The target was an archaeal protein of the PaREP1/PaREP8 family from Pyrobaculum, or possibly one domain of it.

Target sequence: MTTHGFVRAGDVLRAAAIAQSRGGEVDFWTLYRLWGTYAVAVLEAAQLWGVLKWAREDDPKARVAYRLAPRGAALLRSAEIRCSVDAYALRGRIRLLTPFGALEVPLDPGHLLSAAYKLAEGCGASPRELYAEVKAVAERAAKAARGLEKWLLG

Starting minibinder: SLFDLKNEDKITISDLIKMLKKAFKMLNEVDEKEEEVKESGEGSEEIMKQLDKLEISLAKSWKEAYHLLRKKMREAWAKQ

Predicted structure:
């Protein structure tokens, strides 16, 4: 379980980057789909650090959304936030290393496509392009794992 | 308020996530209806006024449930 005091600084910057990619605002549900309840902790830390602010808190029609604050924009200019994926494999399962955490998926097109859609949502990128990258890293990981297994068993 | 939040100690984090999901879905439905009304005709002032009132009420209910969720999460974290 993640807590307020255990929020990674990189995750706060990631939330800011997502807000920036969406025109300067991000709603709770977008981050919840990526992080689950950890998103609550990230948003608490982001507000405490002055990176994100409630969008129009005094507006009776405002939804729960967060606006990128000037300090958050400044921090992003000095940081390199990337939408990247790496992978390794064991026994037919692929562990994808994403900016939003690790995902374990079977090596098959349906699960890899689903993972690519989740990553694309968080990164503001094309699911088609990310699927190609996800598939490529997953297949390389699976090949490497088979080679290592063969060596160890031989 | 759309949600009954009187008995805070008995409301779980899971309950609040469900409430937020419901409120978010309803807010999206209001947005969709507003677009339909705008596309179909500009003489629908009464309908737009009623949608506006509904949106304000839903946004208020959403904010109340979300603030309780934040409180519950802080409490859960403190017990770790």
């Amino acid at each position: 379980m993640t807590t307020h005091g255990f929020v990674r600084a990189g995750d706060v910057l990631r939330a800011a980057a997502i807000a920036q990619s969406r025109g300067g605002e991000v709603d709770f549900w977008t981050l919840y789909r990526l992080w689950g309840t950890y998103a609550v902790a990230v948003l608490e830390a982001a507000q405490l650090w002055g990176v994100l602010k409630w969008a129009r808190e005094d507006d009776p029609k405002a939804r729960v959304a967060y606006r990128l604050a000037p300090r958050g924009a400044a921090l992003l200019r000095s940081a390199e936030i990337r939408c990247s994926v790496d992978a390794y494999a064991l026994r037919g399962r692929i562990r994808l290393l994403t900016p939003f955490g690790a995902l374990e998926v079977p090596l098959d097109p349906g699960h890899l496509l689903s993972a690519a859609y989740k990553l694309a949502e968080g990164c503001g990128a094309s699911p088609r392009e990310l699927y190609a990258e996800v598939k490529a890293v997953a297949e390389r990981a699976a090949k490497a794992a088979r080679g290592l297994e063969k060596w160890l068993l031989g | 308020s759309l949600f009954d939040l009187k008995n805070e100690d008995k409301i779980t984090i899971s309950d609040l996530i469900k409430m937020l999901k419901k409120a978010f879905k309803m807010l999206n439905e209001v947005d969709e209806k507003e677009e339909e009304v705008k596309e179909s005709g500009e003489g629908s002032e009464e309908i737009m006024k009623q949608l506006d009132k509904l949106e304000i009420s839903l946004a208020k209910s959403w904010k109340e449930a979300y603030h309780l969720l934040r409180k519950k999460m802080r409490e859960a974290w403190a017990k770790q």

All structures and binding changes described here were predicted by a computational model, not observed in an experiment.

## Round 1: R70L

R70L brought a large loss in predicted affinity. In the starting design, R70 on the binder's second helix formed a salt bridge with the target's E44. Leucine is shorter and uncharged, so it could not keep that pairing, which probably explains the loss. The variant could not be placed on the target with confidence.

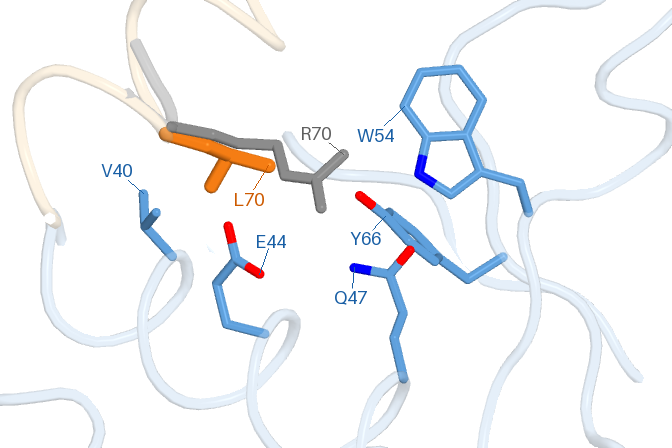
R70L laid onto the earlier pose near target V40, E44 and W54, with the old side chain gray, the new one orange and target residues blue. Throughout, dashed lines are the polar contacts of just the one model drawn; only those that persist from model to model count as bonds in the text.

## Round 2: R70L+R74H

Carrying R70L+R74H, the modelled complex appeared much less stable than the starting design and had no reliable pose. Binder R74, one helical turn beyond R70, also paired with target E44, and histidine is a shorter, mostly neutral replacement. Since R70L had done badly alone, the cost of R74H remained unclear.

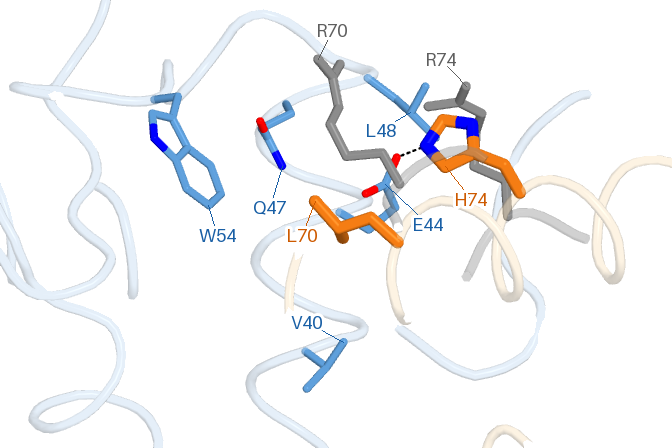
R70L+R74H with target V40, E44, Q47 and W54.

## Round 3: K21N

Under K21N, predicted affinity went down. K21, on the binder's first helix, had rested against target W29. Asparagine may have been too short to cover the tryptophan ring, and it is less suited to a helix, but the new pose was too uncertain to confirm either idea.

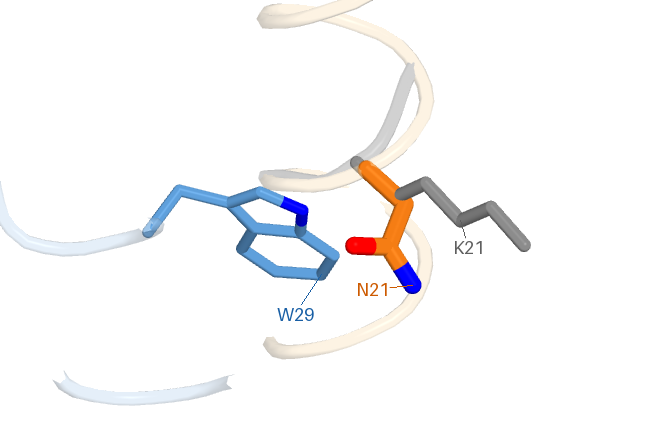
K21N laid onto the earlier pose beside target W29.

## Round 4: K63Q

The K63Q variant showed a steep drop in predicted affinity. From the second helix, binder K63 had hydrogen-bonded to the backbone of D59 and A62 in a target loop. Glutamine can donate hydrogen bonds too, but it lacks lysine's reach and positive charge, which may both matter beside this loop. No dependable binding arrangement emerged.

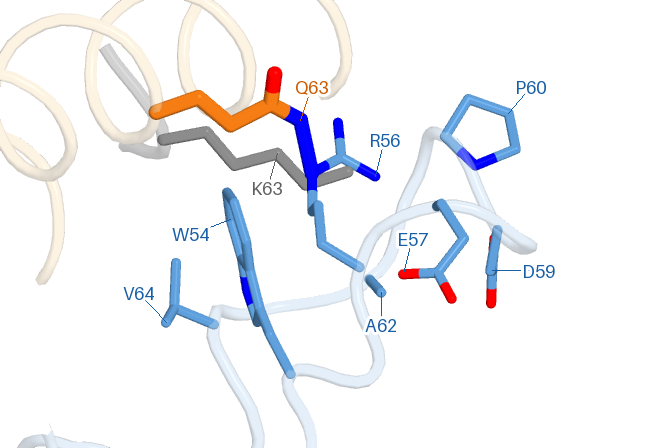
K63Q with target E57, D59, A62 and V64.

## Round 5: Q80V

With Q80V, the complex was predicted to be far less stable, and its pose was uncertain. Q80, the binder's last residue, had made no consistent contact with the target, so the contacts did not explain this result. The starting design remained the best so far.

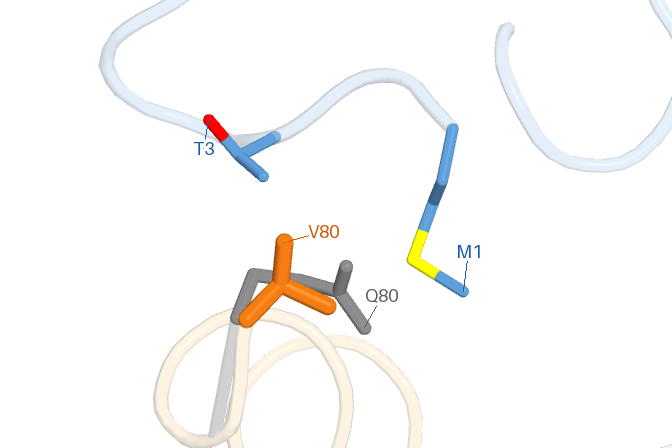
Q80V laid onto the earlier pose near target M1 and T3.

## Round 6: I17E

Under I17E, predicted affinity went up. On the binder's first helix, I17 had packed against target Y32, whereas the glutamate lay against target T37. Farther away, binder W77 traded its packing on target H4 for a hydrogen bond to that residue's backbone and a contact with target V7. Binder W62 lost touch with target R63, and binder Y66 stopped packing on the target's own Y66.

The gain may have come from this wider resettling, since the glutamate formed no salt bridge. I17E was carried forward.

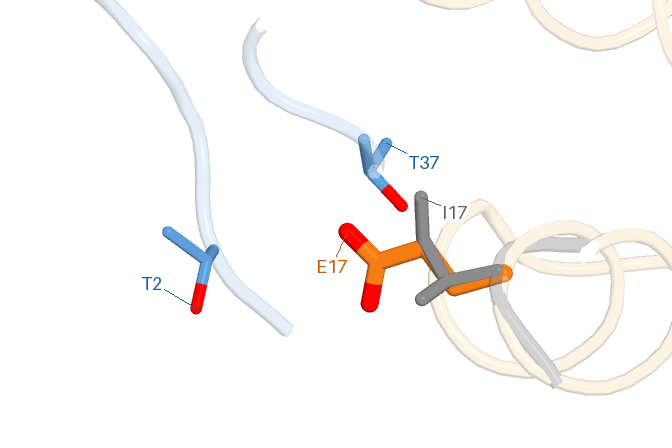
I17E with target T2 and T37, the old binder laid onto the new pose.

## Round 7: E34K

E34K produced a large predicted loss of affinity against the best design so far, with no trustworthy pose. E34, on the binder's first helix, had no steady partner on the target. Reversing its charge might have been unfavorable near target K61, but no direct contact accounted for the outcome.

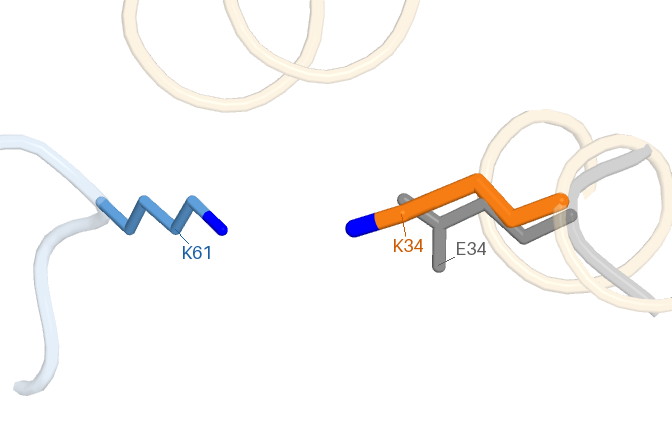
E34K laid onto the earlier pose near target K61.

## Round 8: K21E

Carrying K21E, the modelled complex appeared much less stable than the best design so far. Binder K21 had only grazed target Y32 in this background, and the glutamate packed against target W29 instead. Meanwhile, binder W77 lost its hydrogen bond to the target's H4 backbone and its contact with V7. Those distant losses may have outweighed the local contact.

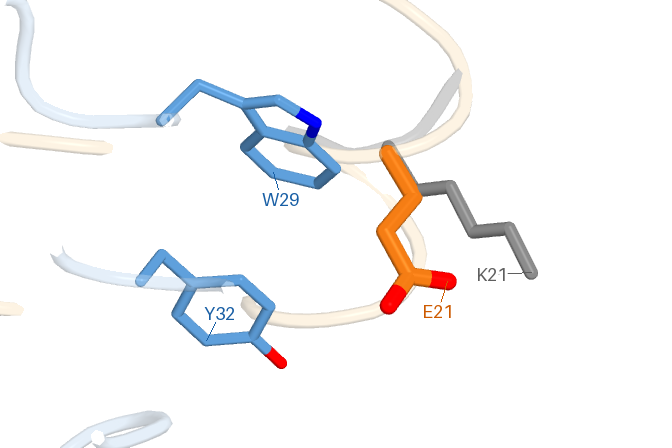
K21E with target W29 and Y32, the old binder laid onto the new pose.

## Round 9: K63Y

Under K63Y, predicted affinity fell sharply and the pose became uncertain. Binder K63 had been hydrogen-bonding to the backbone of target D59 and packing on target V64. Tyrosine put a rigid, neutral ring in place of a flexible, charged chain. Together with K63Q, this suggested that the target's loop favors a long, positively charged hydrogen-bond donor.

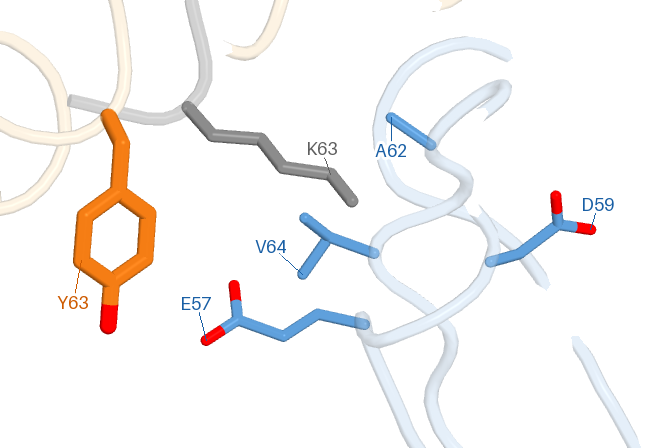
K63Y laid onto the earlier pose beside target D59, A62 and V64.

## Round 10: L58I+W62Y

The L58I+W62Y variant gained predicted affinity. Both positions lie on the binder's second helix, and position 58 made no steady target contact before or after. W62 had packed on target F28, W29 and V64. The smaller tyrosine kept V64, packed on target D27 and R63, and hydrogen-bonded to D27, a natural partner for its hydroxyl.

Elsewhere, binder E17 moved from target T37 to Y32, binder F24 met target D27, and the two Y66 rings packed together again. Binder W77 lost its links to target H4 and V7. The tyrosine offered the more visible explanation, but neither substitution was tested alone. Both were kept.

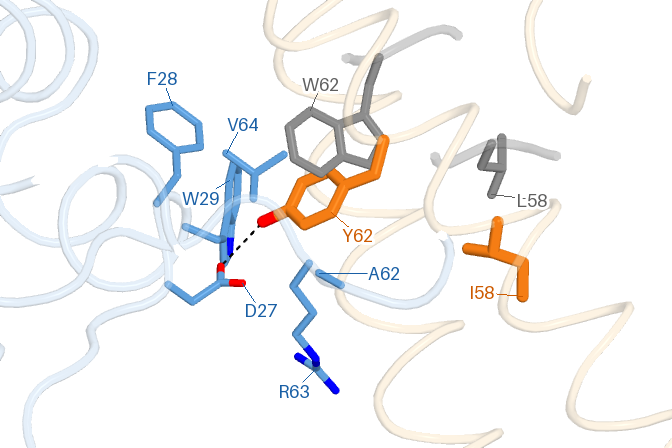
L58I+W62Y with target D27, F28, W29, R63 and V64.

## Round 11: L69Y+R74Y

With L69Y+R74Y, the predicted complex was far less stable than the best design so far and lacked a reliable pose. Binder L69 had sat against target F28 and V40, a hydrophobic patch where tyrosine may have been too bulky. Tyrosine at binder position 74 could not preserve the salt bridge to target E44. Either substitution could have been responsible.

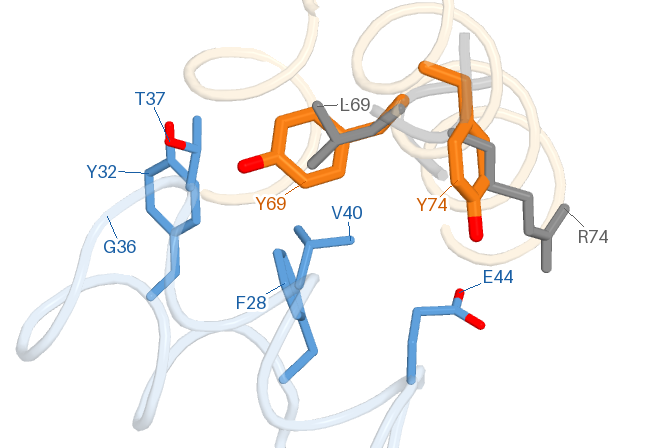
L69Y+R74Y laid onto the earlier pose near target F28, V40 and E44.

## Round 12: N28W

Under N28W, computed affinity dropped steeply. N28, on the binder's first helix, had hydrogen-bonded to target R63. Tryptophan is much larger and has no side-chain oxygen to accept a bond from arginine. It plausibly removed that interaction and crowded the site, although the pose was too doubtful to tell.

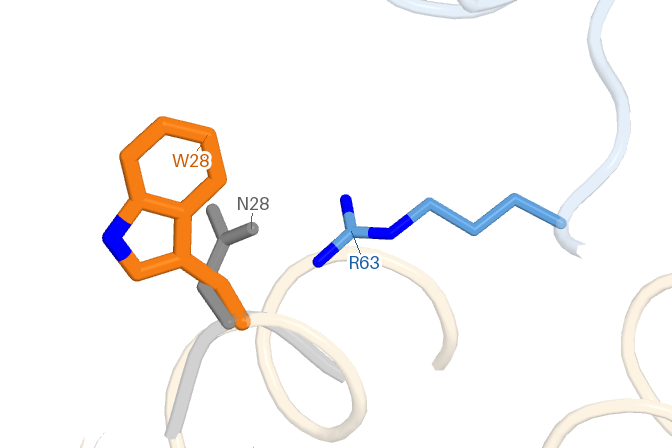
N28W laid onto the earlier pose beside target R63.

## Round 13: E17D+L69K

E17D+L69K gave a large loss in predicted affinity and no convincing pose. Binder E17 had packed on target W29 and Y32, and aspartate kept its charge while shortening its reach. Lysine at binder position 69 put a charge where leucine had met target F28 and V40. Both changes looked unfavorable, but their effects could not be separated.

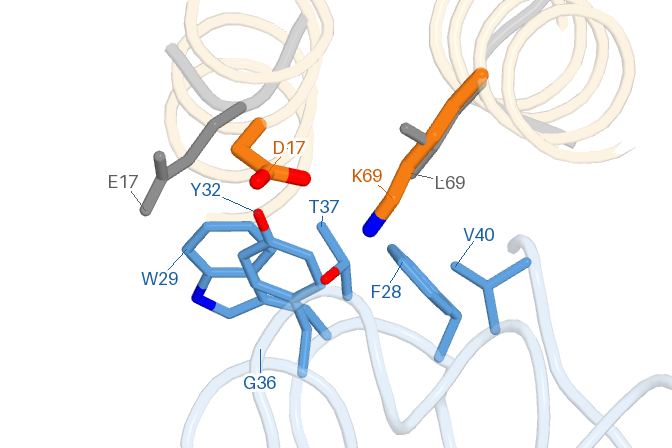
E17D+L69K laid onto the earlier pose near target F28, W29, Y32 and V40.

## Round 14: K21E

Carrying K21E, the modelled complex appeared more stable than the best design so far. The glutamate packed on target W29, as the lysine had, and binder Y62 gained a hydrogen bond to the W29 backbone.

The same substitution had fared badly in round 8, before L58I+W62Y. Now there was a tyrosine to make that bond, and the W77 contacts lost in round 8 were already gone. Its value therefore seemed to depend on the surrounding design. K21E was carried forward.

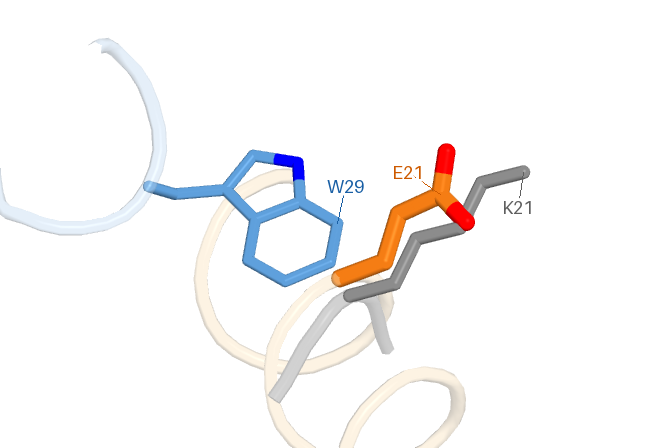
K21E beside target W29.

## Round 15: Y62I+Y66L

Under Y62I+Y66L, predicted affinity went far down, and no pose could be trusted. Binder Y62 had hydrogen-bonded to target D27 and the W29 backbone. Binder Y66 had packed among target F28, W54, V64 and Y66, also hydrogen-bonding to that tyrosine. The replacements were hydrophobic but had neither rings nor hydroxyls, so they probably sacrificed both surface contact and polar bonds.

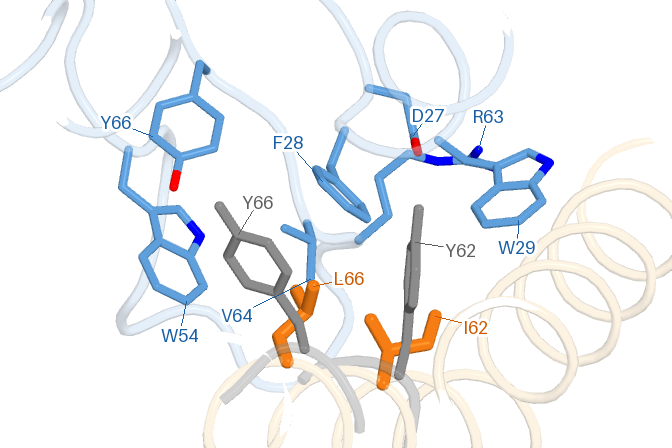
Y62I+Y66L laid onto the earlier pose with target D27, F28, W29, W54 and Y66.

## Round 16: Y66I

The Y66I variant showed a large predicted loss of affinity. Isoleucine still touched target F28 and V64, but no longer reached target W54 or Y66. Binder L69 lost target V40 while gaining Y32, and binder W77 lost target V40 and A41. A new hydrogen bond from binder R70 to target Y66 apparently did not compensate. This single substitution suggested that the tyrosine helped seat the whole second helix.

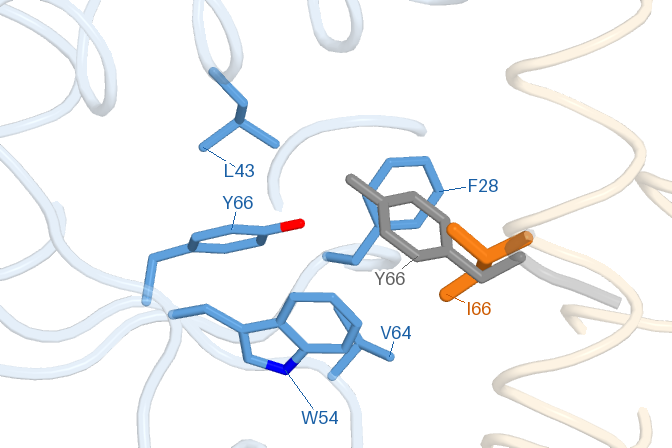
Y66I with target F28, W54, V64 and Y66.

## Round 17: E17Y+E21R

With E17Y+E21R, the complex was predicted to be much less stable than the best design so far. Binder E17 had packed on and hydrogen-bonded to target Y32, while binder E21 lay against target W29. The substitutions added bulk and removed negative charge from the first helix, but without a dependable pose neither could be singled out.

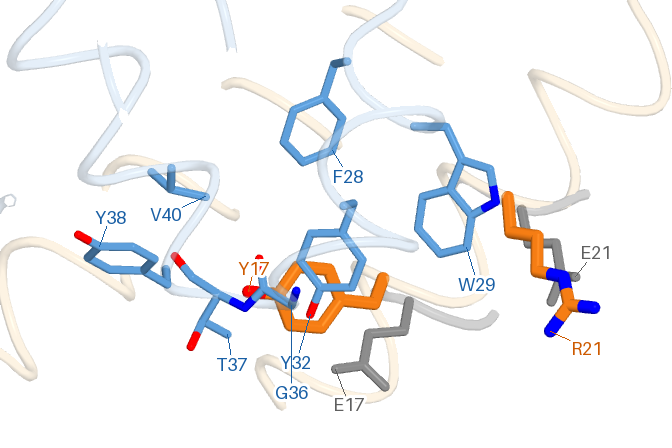
E17Y+E21R laid onto the earlier pose near target W29, Y32 and T37.

## Round 18: E17Q+R74L

Under E17Q+R74L, predicted affinity fell markedly. Binder Q17 packed on target W29 and Y32 but lacked the glutamate's hydrogen bond to Y32. Leucine at binder position 74 lost the salt bridge to target E44 and found no steady contact in its place. A new hydrogen bond from the binder's L27 backbone to target R63 seemed insufficient to offset these losses, whose separate costs remained unknown.

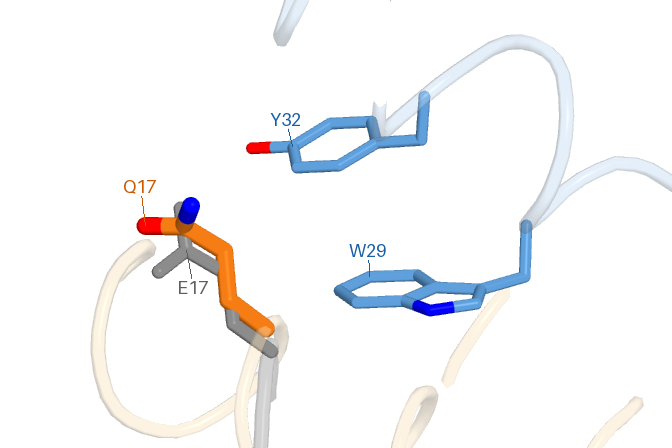
E17Q with target W29 and Y32.

## The final design

The best design overall came from round 14 and carried I17E+K21E+L58I+W62Y. It was predicted to bind far better than the starting design, with a confidently modelled interface.

Final sequence: SLFDLKNEDKITISDLEKMLEKAFKMLNEVDEKEEEVKESGEGSEEIMKQLDKLEISIAKSYKEAYHLLRKKMREAWAKQ

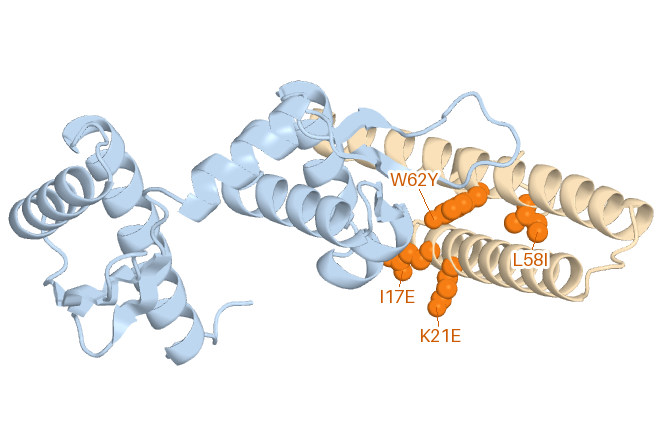
The whole final complex, with the target pale blue, the binder pale orange and side chains that differ from the start as orange spheres.

## What the target wants

The predictions favor a second helix that combines aromatic packing with well-placed polar groups. Binder Y66 fits among target F28, W54, V64 and Y66, while binder Y62 hydrogen-bonds to target D27 and the W29 backbone. Binder L69, M73 and W77 cover the surface around target V40. Positive side chains flank this core, with binder K63 reaching the target backbone at D59 and A62, and binder R70 and R74 pairing with target E44. The evidence is firmest for K63, Y66 and R70, which were each changed alone.

On the first helix, the predictions favor glutamate at position 17, beside target Y32, and a small hydrogen-bond acceptor at position 28, facing target R63. Glutamate at 21, against target W29, was favored only once L58I+W62Y was present. Binder D31 and D52 form salt bridges with target R63 and K61 respectively, though neither was varied.

The models argue against removing the positive charge at binder position 63 or 70, replacing the tyrosine at 66 with an aliphatic residue, or adding bulk at 28. Less directly, they discourage a bulky or charged residue at 69 and the loss of arginine at 74. Even positions with no steady contact were not safe to change, as E34K and Q80V showed, and each substitution needs judging in the design that will carry it.